The target is the uncharacterized protein YbcV from Escherichia coli.

Target sequence: MAQVAIFKEIFDQVRKDLNCELFYSELKRHNVSHYIYYLATDNIHIVLENDNTVLIKGLKKVVNVKFSRNTHLIETSYDRLKSREITFQQYRENLAKAGVFRWITNIHEHKRYYYTFDNSLLFTESIQNTTQIFPR

Starting nanobody, numbered sequentially along the chain: EVQLVESGGGVVQPGGSLRLSCAASGFINSDFRMYWYRQAAGIERELIARIYIFGFTRYVDSVKGRFTISRDNSENTMYLQMNSLRAEDTGLYYCAARVFDILTNEDSTYWGQGTLVTVSS

Co-folded model of the target and the binder:
Amino acid sequence: MAQVAIFKEIFDQVRKDLNCELFYSELKRHNVSHYIYYLATDNIHIVLENDNTVLIKGLKKVVNVKFSRNTHLIETSYDRLKSREITFQQYRENLAKAGVFRWITNIHEHKRYYYTFDNSLLFTESIQNTTQIFPR
Amino acid sequence: EVQLVESGGGVVQPGGSLRLSCAASGFINSDFRMYWYRQAAGIERELIARIYIFGFTRYVDSVKGRFTISRDNSENTMYLQMNSLRAEDTGLYYCAARVFDILTNEDSTYWGQGTLVTVSS
Repeated sequence: MAQVAIFKEIFDQVRKDLNCELFYSELKRHNVSHYIYYLATDNIHIVLENDNTVLIKGLKKVVNVKFSRNTHLIETSYDRLKSREITFQQYRENLAKAGVFRWITNIHEHKRYYYTFDNSLLFTESIQNTTQIFPR
Repeated sequence: EVQLVESGGGVVQPGGSLRLSCAASGFINSDFRMYWYRQAAGIERELIARIYIFGFTRYVDSVKGRFTISRDNSENTMYLQMNSLRAEDTGLYYCAARVFDILTNEDSTYWGQGTLVTVSS
């Protein structure tokens, strides 16, 4: 679909220039409500305001998600990623060990929610312009 | 295999309140978005409220401030609290869910049977 190419470009641009304000403004301009990042597959499922969806298939190696609820590991890994002590791939692996199946970014609230496989909420992140974690 | 069962409909006077429930079963670790629709006689079914798994809600203008959608993810149950009911709120109320299957990468829509709400003197 033409929309897949548009959204791929928006995600690719934020990976290159890390301009988070532009990233969120572009998603809002294209009527994005929220997106879901699936850690196991690297897939991005985008939900529009009209409830139509767009899937961007991931390119990264599959990781196994554990049956766990280790919120401490999530919090420490989040801090270590922000301080650049670990890579995004290491962050993905740590979140999977901690039991995170997916995260959901709400474009309007600027919040990110981290869920287990069985839809238990493990962690909520408020996304500010200067601290950004993107699928990369 | 996803099943939705509504309950809580009935007859109520104008200005009254009702609470509808929608119990969902058969979901298997899928993202799902839940909706309330209503249908008055002779009119197309209309979306009135929706709620995402993270609690974010949207309403049509005609029900804002009077209706509140909520969900209990541990029980897979959605609710619609309807206050200050009016005659024009009379209709058949449907629960719906859109479910994304992570194995097939497909969205599917499931509907309940409906529960009747009658607002009359």

All structures and outcomes here are computed predictions, and none has been confirmed by experiment.

## Design 1: N29→D and R58→F

The binder takes two edits, N29→D in CDR1 and R58→F in CDR2. N29 rests against target F117, and R58 forms a salt bridge with target E49. Put simply, the pair is predicted to leave the binder sticking about as tightly as before, so the starting design remains the running best.

D29, close in shape to asparagine, still lies against target F117. F58 finds no lasting partner, and the salt bridge from binder R50 to target D51 also goes, while binder F100 and D107 pick up some packing. Either these salt bridges contribute little, as is common near solvent, or the other changes offset their loss.

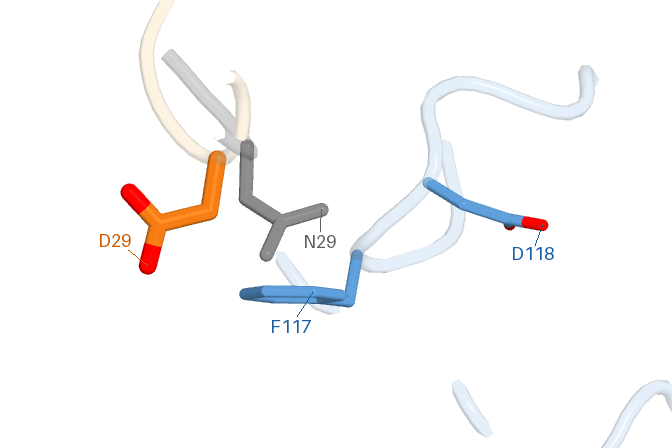
N29→D beside target F117 and D118, with the old side chain in gray, the new one in orange and target residues in blue. These views use one predicted model apiece and draw its polar contacts as dashes; the description keeps to bonds found in a majority of the models.

## Design 2: F54→D

F54→D replaces a CDR2 ring that sits among target H34, I104, N106 and Y113 with a short, negatively charged side chain. Assessed in the model, this binder performs like the running best, and the edit is not kept.

D54 gives up the ring's packing and hydrogen bonds to target N106. Some contacts elsewhere lapse, but binder N29 gains hydrogen bonds to the backbone of target F117 and D118, and binder R33 gains one to the backbone of target D51. These polar contacts may compensate for the ring in this setting.

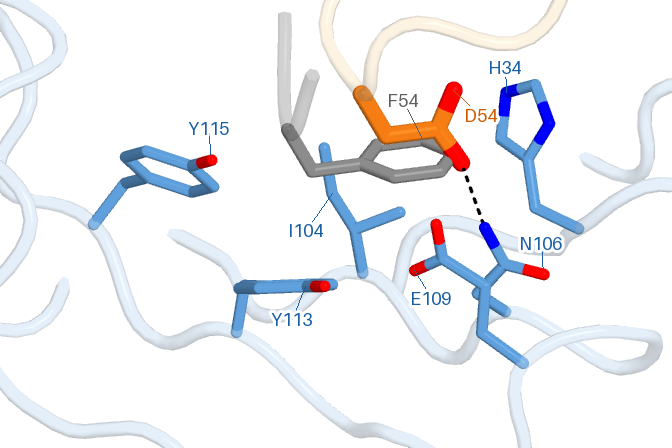
F54→D among target H34, I104, N106, E109, Y113 and Y115.

## Design 3: R33→L

R33→L removes a positive charge from CDR1, where the arginine only grazes target H45, V47, D51 and T53. Placed in the running best, the edit shifts predicted binding unfavorably and is dropped.

L33 makes only glancing contact with target V47 and D51. Nearby, binder Y35 loses both its hydrogen bond and its packing with target D51, although binder F32 gains contact with target I36 and Y38. The arginine probably matters more than its light contacts suggest, perhaps by complementing the acidic target D51 and helping to position its own neighbors.

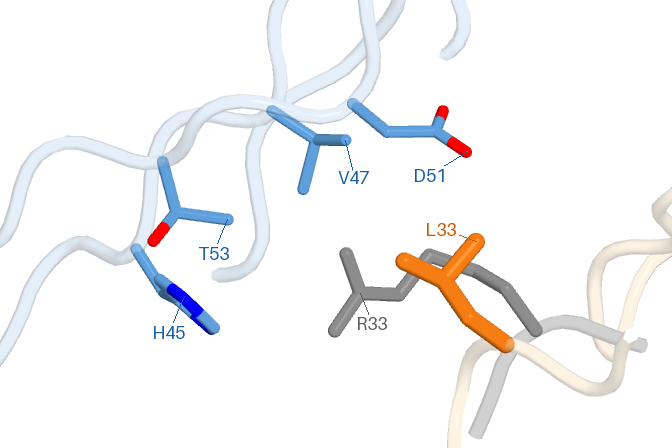
R33→L facing target H45, V47, D51 and T53.

## Design 4: N105→L and D107→E

N105→L and D107→E both fall in CDR3. N105 lies against target L55, and D107 hydrogen bonds to target T53. If the two edits are introduced, binding is expected to improve, and this design becomes the running best.

L105 contacts both L55 and K57 of the target, and binder F100 now reaches L55 too. E107 loses the hydrogen bond and merely brushes target H45 and T53. Leucine plausibly suits the nonpolar surface offered by another leucine and the carbon chain of a lysine. Neither edit is tested alone, however, so the gain belongs to the pair.

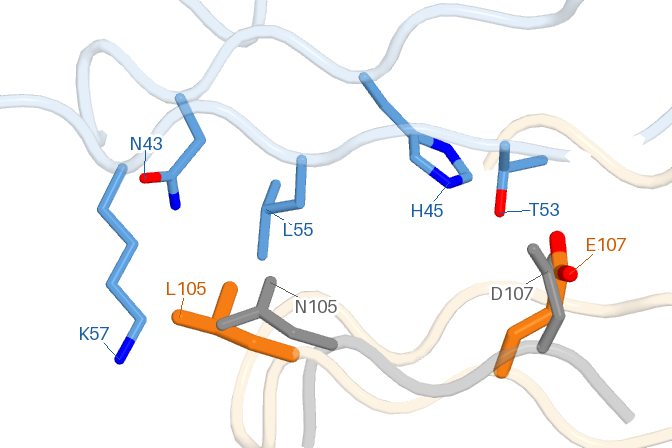
N105→L and D107→E alongside target N43, H45, T53, L55 and K57.

## Design 5: D31→Y

D31→Y puts a large aromatic side chain into CDR1. The aspartate, which pairs with target R102 in the starting design, leans on target I36 in the running best. It seems from the prediction that the edit is slightly favorable to binding, and it is carried forward.

Y31 keeps the contact with target I36, extends to I104 and hydrogen bonds to H34. The backbone of binder N29 also gains a hydrogen bond to target R102. Tyrosine likely fits these strands because its ring can cover two isoleucines while the residue still offers a polar partner to the histidine.

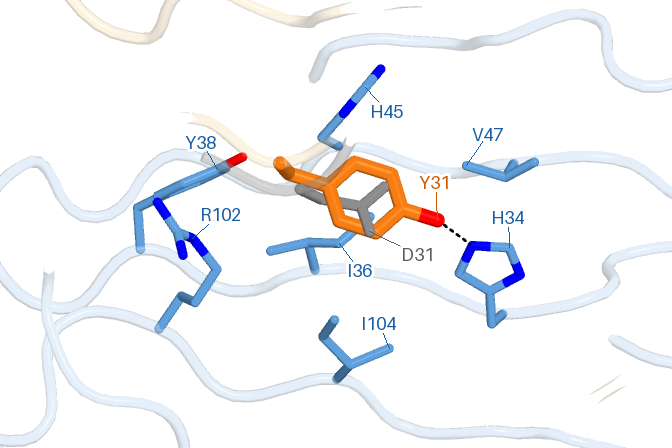
D31→Y with the surrounding target residues, including H34, I36, R102 and I104.

## Design 6: I53→V

I53→V trims one carbon from a CDR2 side chain that touches target Y115 and N119. Put simply, the modelled binder holds the target much as before, and the running best keeps I53.

V53 still meets target Y115 but no longer reaches N119. Binder S30 loses its backbone hydrogen bond to target N119 and binder R58 its salt bridge, while binder R50 and Y52 gain contacts with target D51. A smaller branched side chain appears sufficient against the tyrosine.

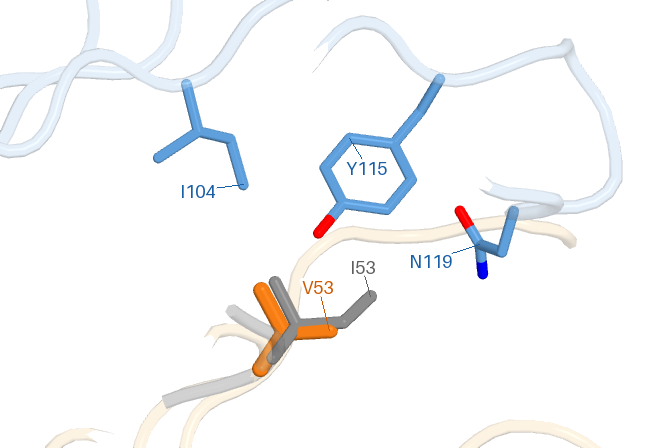
I53→V near target I104, Y115 and N119.

## Design 7: I102→P

I102→P alters a CDR3 residue that sits against target Y38 and N43. In the running best, it nudges computed binding slightly in the favorable direction, so P102 joins Y31, L105 and E107 in the designs that follow.

P102 stays on target Y38 and trades N43 for F101. Elsewhere, binder Y31 reaches target H45, and binder R33 settles against target D51. Proline rings often nestle well against aromatic faces, and proline also restricts the backbone of a loop. Either property could account for the small gain.

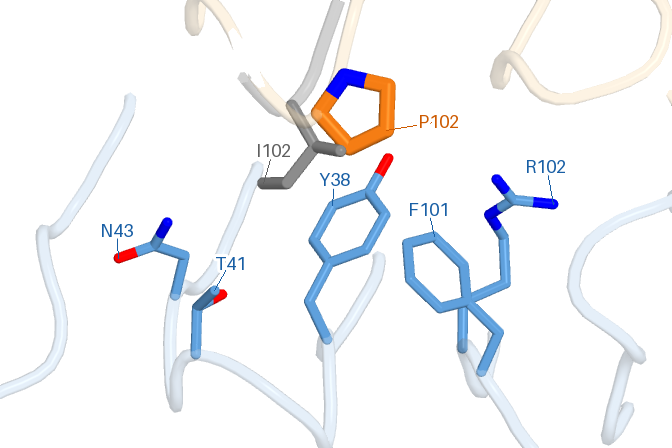
I102→P beside target Y38, T41, N43, F101 and R102.

## Design 8: N29→Q and F54→D

N29→Q is combined with F54→D. N29 touches target F117 and hydrogen bonds through its backbone to target R102, while F54 covers target H34, I104, N106 and Y113. If both edits are made, binding is predicted to weaken sharply, and neither is kept.

Q29 preserves both contacts of the asparagine. D54 hydrogen bonds to target N106 and touches Y113, but it loses H34 and I104 and sits close to the negative charge of target E109. Lost packing and charge repulsion are a plausible explanation. Yet F54→D alone is neutral in design 2, so either its cost depends on the edits adopted since, or N29→Q contributes, or both.

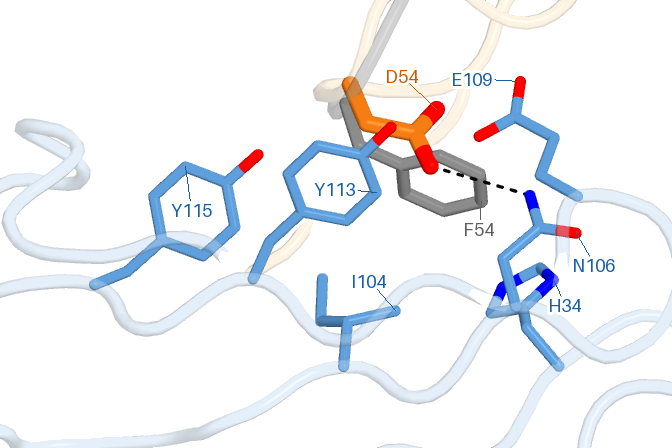
F54→D with target H34, I104, N106, E109 and Y113 around it.

## Design 9: F54→S

F54→S on its own puts a small, uncharged side chain where the ring meets target H34, I104, N106 and Y113. The edit appears unfavorable to predicted binding, and the running best is unchanged.

Of the ring's partners, S54 retains only target Y113, though it adds a backbone hydrogen bond to target Y115. New contacts from binder R50, Y52 and F56 evidently do not make up the difference. Because serine brings no charge, the result suggests that the ring's packing is itself valuable in the running best, even though the starting design can do without it.

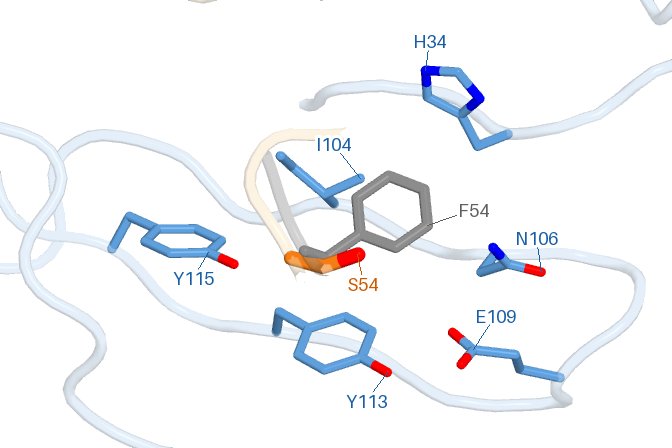
F54→S among target H34, I104, N106, Y113 and Y115.

## Design 10: F54→Q and P102→F

F54→Q takes the CDR2 ring away from target H34, I104, N106 and Y113, while P102→F adds an aromatic side chain where proline meets target Y38 and F101. It seems that the pair is unfavorable to modelled binding, and it is set aside.

Q54 touches only target Y113. F102 keeps both partners of the proline and also reaches target F117. The loss at position 54 resembles that in design 9 and is a reasonable suspect, but removing the proline may carry its own cost, and this design cannot separate the two.

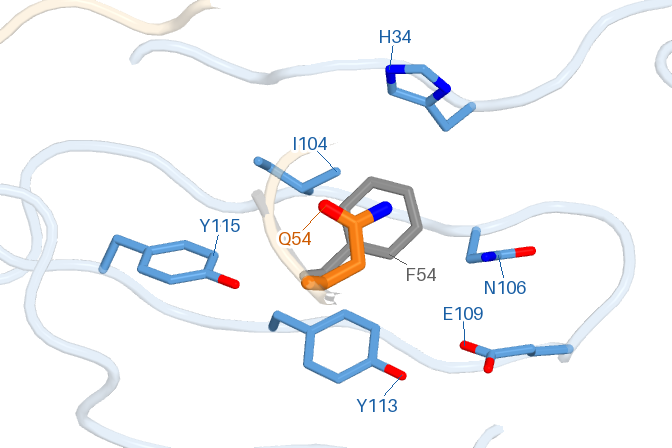
F54→Q facing target H34, I104, N106 and Y113.

## Design 11: I28→T

I28→T makes a CDR1 side chain smaller and more polar. The isoleucine only skims the target loop of F117, D118 and N119. Put simply, the binder is expected to stick about as well as before, and I28 stays.

T28 has no persistent contact with the target, and the binder's contacts around target D51 show both gains and losses. Position 28 probably lies too far toward the rim for this change to matter.

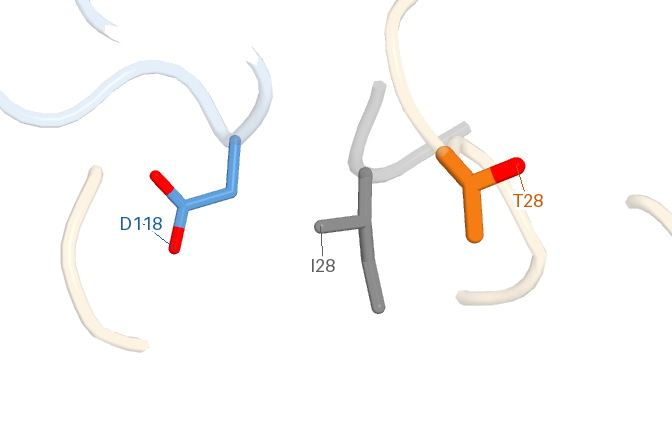
I28→T near target D118.

## Design 12: I53→V with P102 present

I53→V returns, now in a binder carrying P102, with I53 again resting on target Y115 and N119. Assessed in this setting, the binder is predicted to perform like the running best, and the edit is not adopted.

As in design 6, valine holds on to target Y115 and lets go of N119. Binder F27 and N29 gain backbone hydrogen bonds to target N119 and F117, respectively. Two neutral results support the inference that the extra reach of isoleucine adds little.

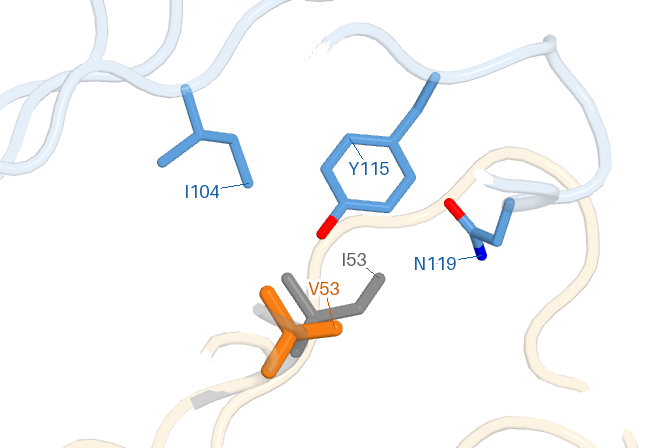
I53→V alongside target I104, Y115 and N119.

## Design 13: S30→V

S30→V changes a CDR1 residue whose backbone hydrogen bonds to target N119. Placed in the running best, it leaves computed binding about where it was, so S30 is retained.

V30 makes the same hydrogen bond, which probably explains the tolerance, since a backbone contact need not depend on the side chain. Elsewhere, binder R58 and E107 gain hydrogen bonds, while binder N29, Y31 and R33 each lose a contact.

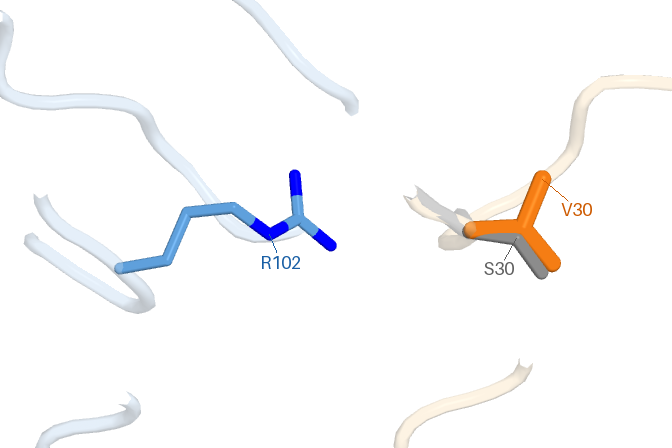
S30→V shown with target R102.

## Design 14: F56→T and E107→I

F56→T in CDR2 is paired with E107→I in CDR3. F56 lies against target E109, and E107 makes only faint contact with target H45 and T53. If these edits are introduced, predicted binding weakens greatly, and the running best stands.

T56 scarcely reaches target N106 and E109, whereas I107 gains packing against target T53. Binder R33 also loses its salt bridge and packing with target D51. Removing the ring may leave the target's E109 loop poorly covered, and the isoleucine may disturb the polar surroundings of target T53, but the loss cannot be assigned to either edit alone.

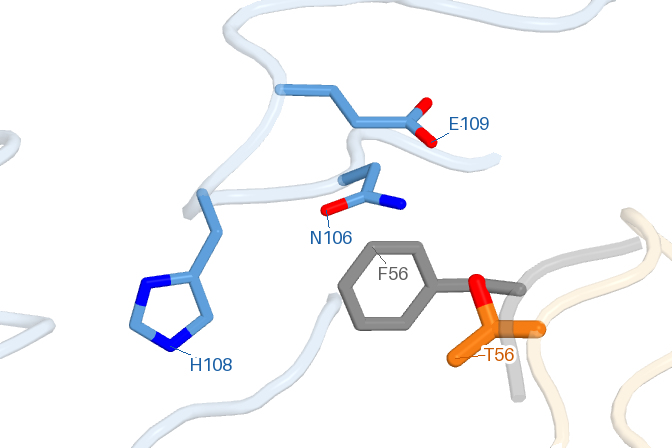
F56→T beside target N106, H108 and E109.

## The best design and what the target wants

Design 7 ranks highest in the series. It carries D31→Y, I102→P, N105→L and D107→E, and is predicted to bind far better than the start, with a confidently modelled interface.

Final sequence: EVQLVESGGGVVQPGGSLRLSCAASGFINSYFRMYWYRQAAGIERELIARIYIFGFTRYVDSVKGRFTISRDNSENTMYLQMNSLRAEDTGLYYCAARVFDPLTLEESTYWGQGTLVTVSS

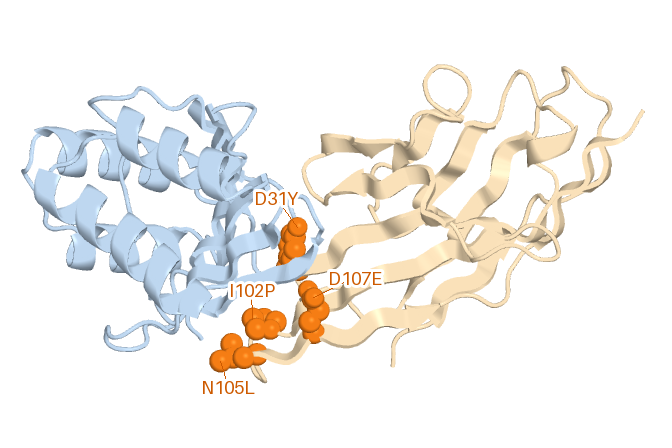
The whole final complex, with the target in pale blue, the binder in pale orange and the side chains that differ from the start as orange spheres.

The predictions favor aromatic and nonpolar side chains spread across the target's strands. In the binder, that means tyrosine at 31 against target H34, I36, H45 and I104, and phenylalanine at 54 against target H34, I104, N106 and Y113. In CDR3, proline at 102 is slightly preferred over isoleucine beside target Y38 and F101, and leucine at 105, tested only together with E107, covers target L55 and K57. Binder Y52 and F100 add further aromatic contacts, though neither is varied.

The target's acidic loop is met by positive charges and hydrogen bond donors. Binder R33, Y35, R50 and R98 surround target D51, and of these only R33 is tested, with arginine favored over leucine.

The models tolerate threonine at binder position 28, valine at 30 or 53, and the pair of D29 and F58. They argue against removing the arginine at 33, against small or polar replacements for F54 once the adopted edits are in place, and against combining T56 with I107.